Student: The target is a cyclic nucleotide-binding domain-containing protein from Spirochaetota.

Target sequence: MEISEFLKNVSLFSNLNDRNLRRLGRACTARSFAAGDHVVRQGDEGLGLFIITSGKVKVVKTTNDGREIEIATHVPGEFIGEFAVLDGAKRTANVIAVEDTECLVLVSWDFTSVMKTHPEIALDILPVVVKRFRETNEKLISLTN

Starting binder: SEERERLANAVAFLARFARDESRAWAERLREEGKDPPTIYFSPEIDRILDRYEATDDPAERARLAFELVRELVRFLDQ

Co-folded model of the target and the binder:
């Protein structure tokens, strides 16, 4: 599967045309992780988006007393830190490879550099983020009724 | 919530980026004799973006980012 096909499944990039997906794909780096490796560490700066291309990871939050709580797992075609590519916010959980895992990594700096030369990318992403904001507000209203 | 604030700031970033970089890009293409579409937001959105860029106060930036999302929802729904 080509890199652009993995990117097409990232919700943030769902409005991008194939040419711009390929431009982002060329900015990605392949990374490998052995079982037990940290893909991201809780507390670190969120430097990019990770897309799982093979293997499996778990999301684990370390509590203040040092206990680990498993929150989620992710499989191929899924991604971690979708919005970290935009804002670099600190990671709130550890992501640990459960088995040998391959990822594509899009670092925030490289993403921004592609947008500088192709600003229509920012326009195509904007409605997706606005929609996500609206959905969050609707969920909050639903829970309070 | 932290998620809603994070999303609002992302909206503000993208809107400012699209406006500013699109204008620079369009100016270059017009020098080449092309007539590309320019991104124009409403006057209200432009004023919010200008205030957002002018302040370093995190609370004011968050407030402006929420205001921006509200105006962009209106703009996109038209």
């Amino acid at each position: 599967m080509e890199i652009s096909e993995f990117l097409k499944n990232v919700s943030l990039f769902s409005n991008l045309n194939d040419r711009n997906l390929r431009r982002l794909g060329r900015a990605c780096t392949a990374r490998s992780f052995a079982a037990g490796d940290h893909v991201v560490r809780q507390g670190d700066e969120g430097l990019g988006l990770f897309i799982i291309t093979s293997g499996k990871v778990k999301v684990v939050k370390t509590t203040n007393d040092g206990r680990e709580i498993e929150i989620a797992t992710h499989v191929p075609g899924e991604f971690i830190g979708e919005f970290a590519v935009l804002d670099g916010a600190k990671r709130t959980a550890n992501v640990i490879a459960v088995e040998d895992t391959e990822c594509l990594v899009l670092v925030s700096w490289d993403f921004t550099s592609v947008m500088k030369t192709h600003p229509e990318i920012a326009l195509d992403i904007l409605p997706v983020v606005v929609k996500r904001f609206r959905e969050t507000n609707e969920k909050l209203i639903s829970l309070t009724n | 919530s932290e998620e809603r604030e994070r999303l609002a700031n992302a909206v503000a970033f993208l809107a400012r980026f699209a406006r500013d970089e699109s204008r620079a890009w369009a100016e270059r293409l017009r020098e080449e004799g092309k007539d590309p579409p320019t991104i124009y937001f409403s006057p209200e959105i432009d004023r919010i973006l200008d205030r957002y860029e002018a302040t370093d106060d995190p609370a004011e930036r968050a407030r402006l980012a929420f205001e921006l999302v509200r105006e962009l929802v209106r703009f996109l729904d038209q």

Tutor: All structures and binding outcomes here are computed predictions, not measurements.

Student: Binder E21, in helix 1, rests against target K116 and P119. Is the E21D variant a tighter or a looser binder than the start?

Tutor: Looser, in the prediction. D21 keeps P119 but loses K116, probably because aspartate, one carbon shorter, cannot reach the lysine.

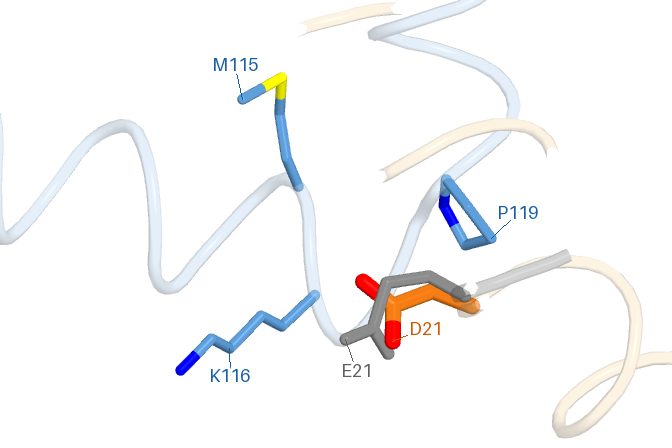
E21D with target M115, K116 and P119, the old side chain in gray, the new in orange and target residues in blue. Throughout, dashed lines are the polar contacts of just the one model drawn; a bond that most other predictions lack is treated as absent in the text.

Student: Binder F66, in helix 3, lies against target F133. Does F66L make the association less stable?

Tutor: Yes, it is predicted to be much less stable. The binder cannot be placed reliably, so we can only infer that the aromatic ring supplies packing that leucine cannot.

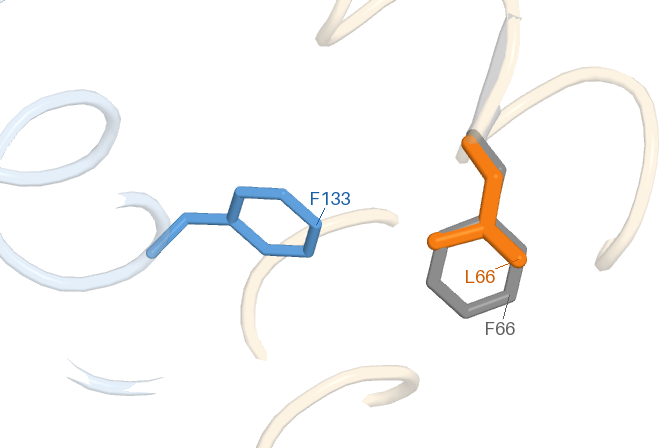
F66L with target F133.

Student: Binder E21 touches target K116 and P119, and binder L72, in helix 3, touches target L126. Is E21M/L72P harmful or helpful?

Tutor: Very harmful, apparently, and no dependable complex is predicted. Proline may disrupt helix 3, since it cannot donate a backbone hydrogen bond, but the two mutations' effects cannot be separated.

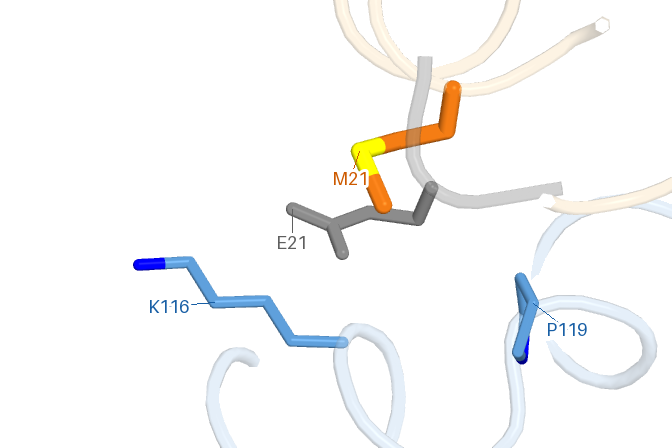
E21M with target K116 and P119.

Student: Binder V73, in helix 3, contacts target R134. True or false: V73E would favor binding.

Tutor: False; predicted binding is about the same, so the parent sequence stays. E73 meets target V130 and forms a salt bridge with R134, while binder L14 loses target L86. The gains and losses may cancel.

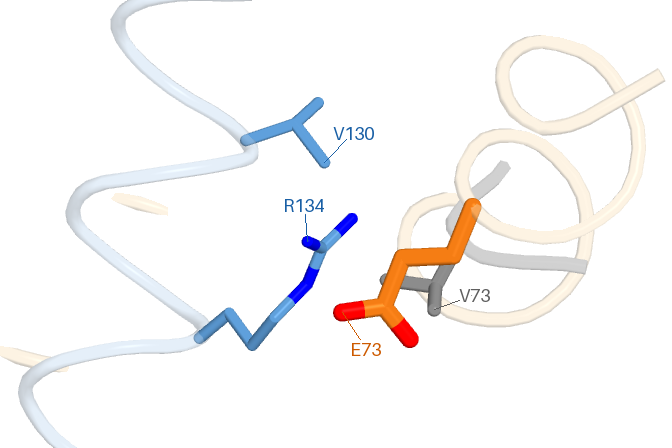
V73E with target V130 and R134.

Student: Binder A10, in helix 1, grazes target L86 and V129, while E21 meets target K116 and P119. If we make A10G/E21K, do we lose affinity?

Tutor: Yes, predicted affinity falls sharply. G10 grazes only L86, and K21 keeps both contacts. Glycine may loosen the helix, and lysine puts a positive charge beside K116; either could be responsible.

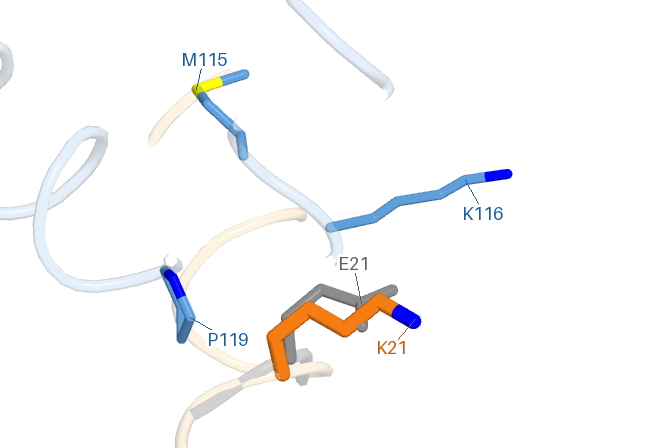
E21K with target M115, K116 and P119.

Student: Binder L7, in helix 1, nestles among target F83, R132 and F133. Is L7D tighter or looser than the parent sequence?

Tutor: Much looser, as modelled. D7 retains only F133, and binder R6 loses its salt bridge to target D87. A short, charged side chain probably suits this aromatic patch poorly.

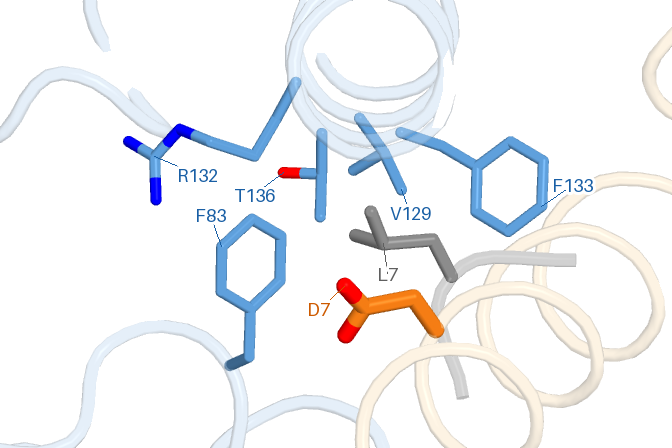
L7D with target F83, V129, R132, F133 and T136.

Student: Binder S22, in helix 1, just brushes target P119. Does S22F make the association less stable?

Tutor: Yes, the modelled association is less stable. F22 contacts target P119, E120 and L123, but binder I39 loses L123. The ring may crowd its neighbors, so extra contacts need not mean a better fit.

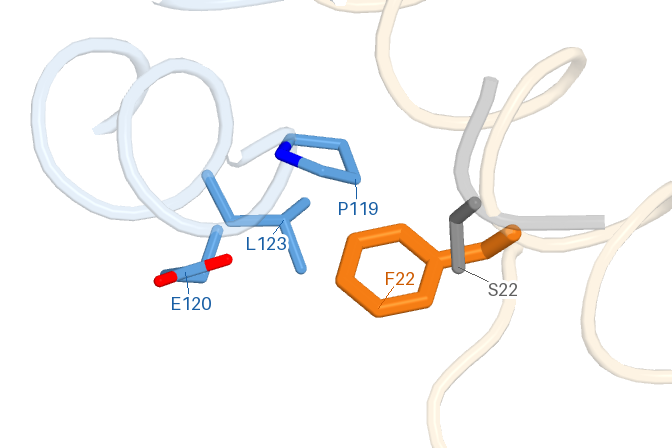
S22F with target P119, E120 and L123.

Student: With binder S22 near target P119 and binder L72 against target L126, is S22I/L72A harmful or helpful?

Tutor: Very harmful, by the prediction. I22 finds no lasting target contact, and A72 only skims target V130. Lost hydrophobic bulk at 72 or a branched residue at 22 could explain it; neither is isolated here.

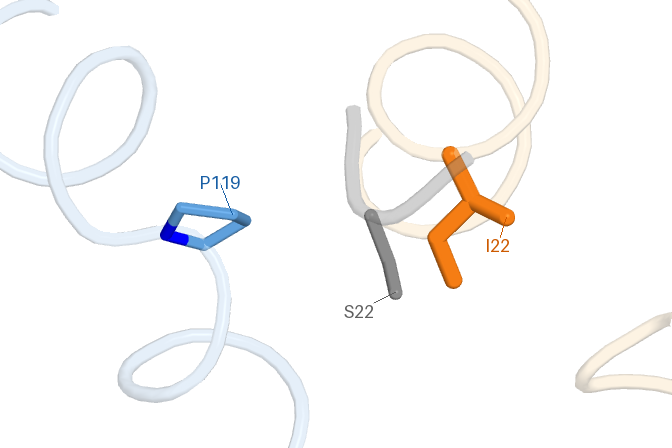
S22I with target P119.

Student: Binder W25, in helix 1, has no consistent target contact, and I39, in a binder loop, touches target L123. True or false: W25R/I39V would favor binding.

Tutor: True, as computed, and this becomes the parent sequence. R25 lightly touches target E120 and L123, while V39 has no steady partner. Binder A10 and A18 gain target L86 and A122, respectively, though some other contacts go. Arginine may suit the acidic E120, but neither mutation can take sole credit.

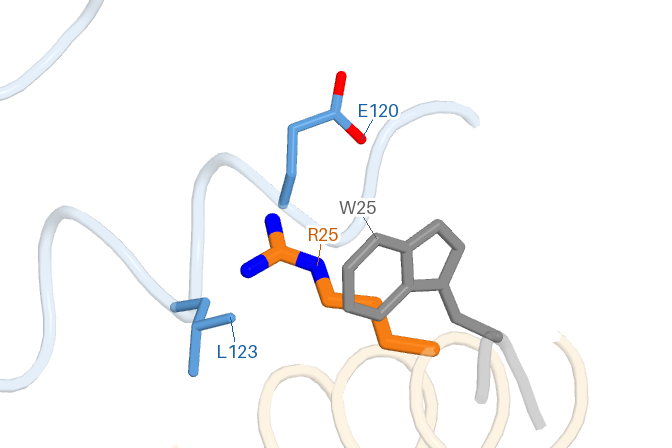
W25R with target E120 and L123, the old binder laid onto the new pose.

Student: In this parent sequence, binder V73 contacts target V130. If we make V73E now, do we lose affinity?

Tutor: No, we gain predicted affinity, and V73E is carried forward. E73 keeps V130 and adds a salt bridge to target R134, while binder A8 and A15 gain target F133 and L126. Charge pairing plausibly helps, but the same bridge brings no benefit in the starting binder, so its value seems to depend on context.

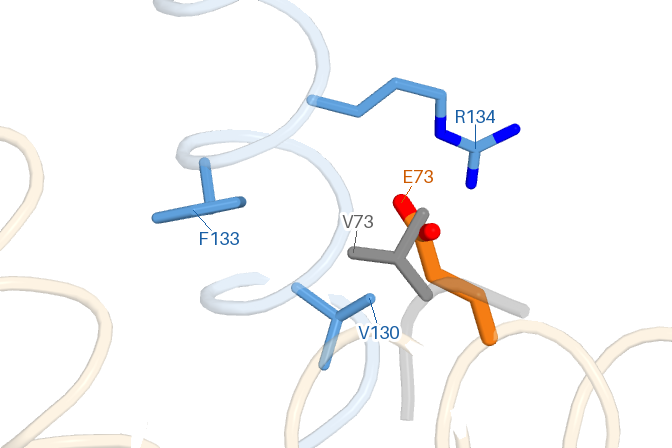
V73E with target V130, F133 and R134.

Student: In helix 1, binder L7 contacts target F83, R132 and F133, and binder A15 contacts target L126. Is L7Y/A15F tighter or looser?

Tutor: It is predicted to be far looser. Both new rings keep those partners, but binder R4 loses its hydrogen bond to target N137, and binder E21 leaves target K116 and lies near the like-charged E120. Added bulk at either position may shift the helix.

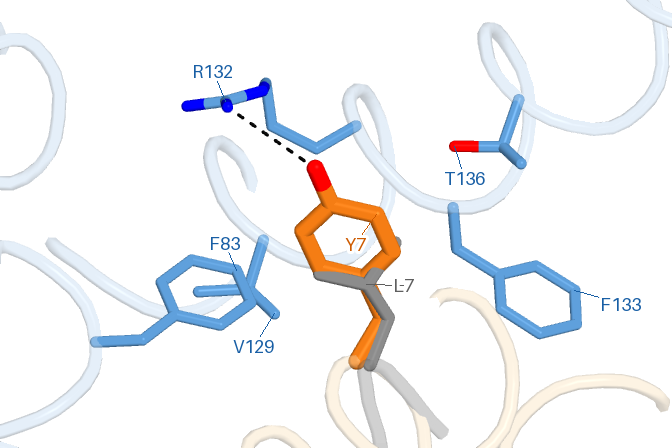
L7Y with target F83, V129, R132, F133 and T136.

Student: Binder R70, in helix 3, makes no sustained target contact. Does R70E make the association less stable?

Tutor: No, the computed association becomes more stable, and R70E joins the parent sequence. E70 only grazes target R134, but binder A65, F66 and E73 gain packing against target F133, N137 and R134, respectively, while the binder loop loses contacts. Reversing the charge near R134 may let helix 3 settle closer.

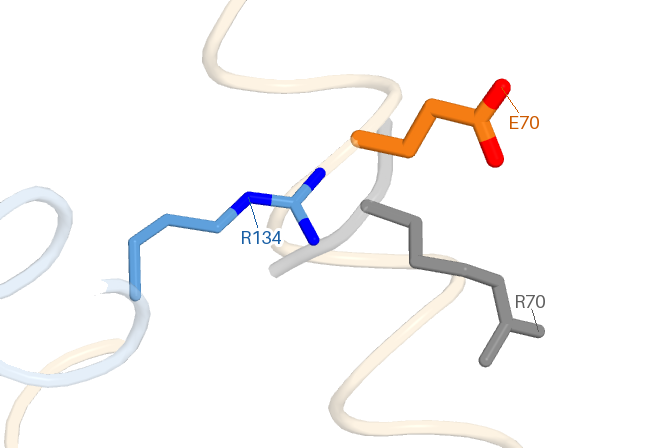
R70E with target R134.

Student: Binder S22 now sits against target P119. Is S22V harmful or helpful?

Tutor: Strongly harmful, the prediction suggests. V22 touches target L123 instead, binder E21 loses target K116, and binder R25 loses both P119 and the salt bridge it makes to target E120 in the parent sequence. Valine's branching may unseat this end of the helix.

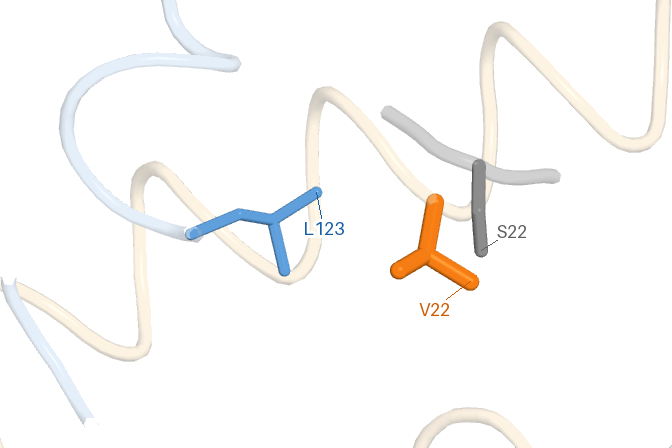
S22V with target L123, the old binder laid onto the new pose.

Student: Binder E21 and S22 both touch target P119, and E21 also reaches target K116. True or false: E21R/S22D would favor binding.

Tutor: False; it is expected to disfavor binding. R21 keeps only P119, D22 has no stable contact, and binder R25 again loses its salt bridge. Arginine near target K116 or aspartate near target E120 could each cause repulsion.

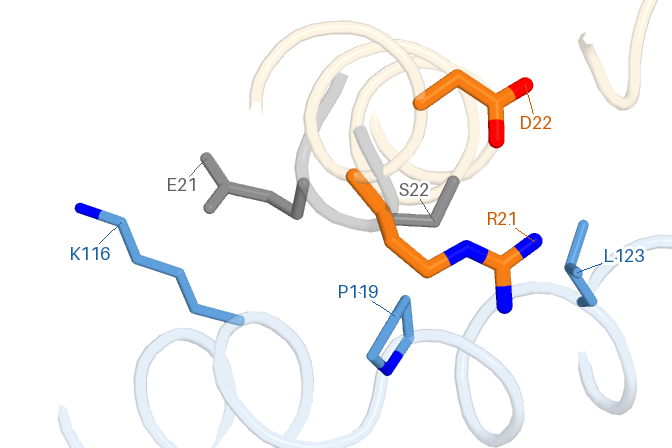
E21R/S22D with target K116, P119 and L123.

Student: Binder E21 still contacts target K116 and P119. If we make E21D in this parent sequence, do we lose affinity?

Tutor: Yes, modelled affinity falls steeply. D21 again misses K116, and binder V11, A18 and S22 lose target L126, A122 and P119, respectively. The charge is unchanged, so glutamate's length appears to matter.

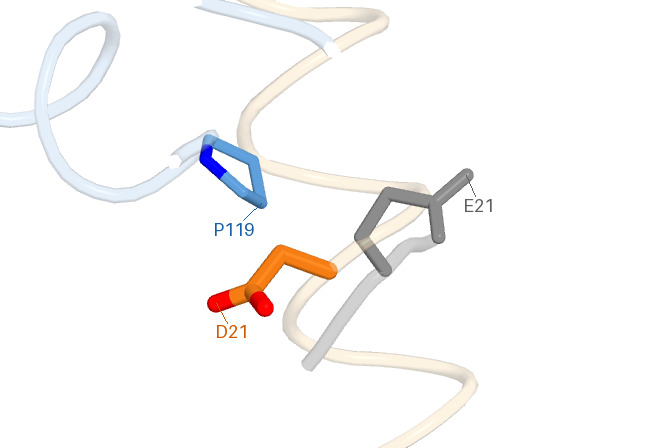
E21D with target P119, the old binder laid onto the new pose.

Student: Binder L7 remains among target F83, R132 and F133. Is L7W tighter or looser?

Tutor: Looser, according to the prediction. W7 keeps those partners and adds target V129, but binder V11 and A18 lose target L126 and A122. The large ring may pry the helix away farther along.

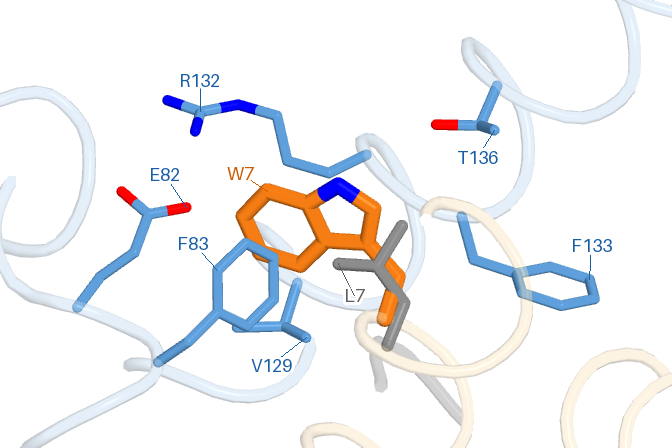
L7W with target E82, F83, V129, R132, F133 and T136.

Student: Which design is best overall?

Tutor: The one carrying W25R/I39V/R70E/V73E. It is predicted to bind far better than the start, with a confidently modelled interface.

Final binder: SEERERLANAVAFLARFARDESRARAERLREEGKDPPTVYFSPEIDRILDRYEATDDPAERARLAFELVEELERFLDQ

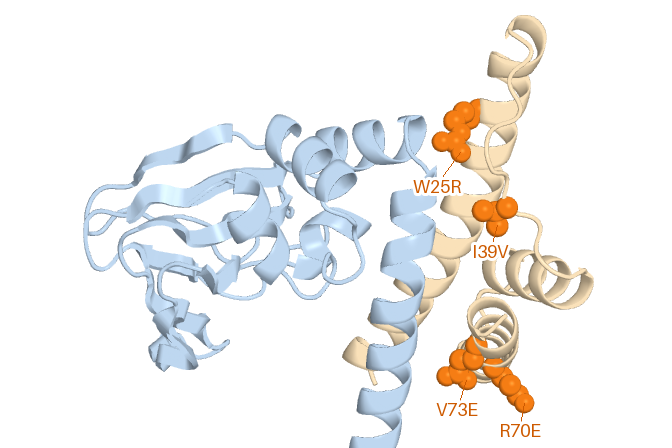
The whole final complex, with the target pale blue, the binder pale orange and side chains that differ from the start as orange spheres.

Student: What does this target want from a binder?

Tutor: The predictions favor a hydrophobic face built from two helices. On binder helix 1, L7, V11, L14 and A18 cover target F83 and the helical stretch from A122 to F133, while binder F13 and F17 meet target M115. On helix 3, F66 and V69 meet target F133, and L72 meets target L126. Single mutations support a medium hydrophobic side chain at 7 and an aromatic one at 66; the case for the others rests mainly on contacts.

Around that face, they favor complementary charges: binder R6 by target D87, a full-length glutamate at 21 by target K116, and glutamates at 70 and 73 by target R134. Arginine at 25 pairs with target E120, though its benefit is seen only together with I39V. Position 22 does best as a small serine against target P119.

The predictions argue against aspartate or large rings at 7, a shorter acid at 21, bulky or branched residues at 22, and leucine at 66. Positive charge at 21, glycine at 10, phenylalanine at 15, and proline or alanine at 72 also look risky, though each appears only alongside another mutation.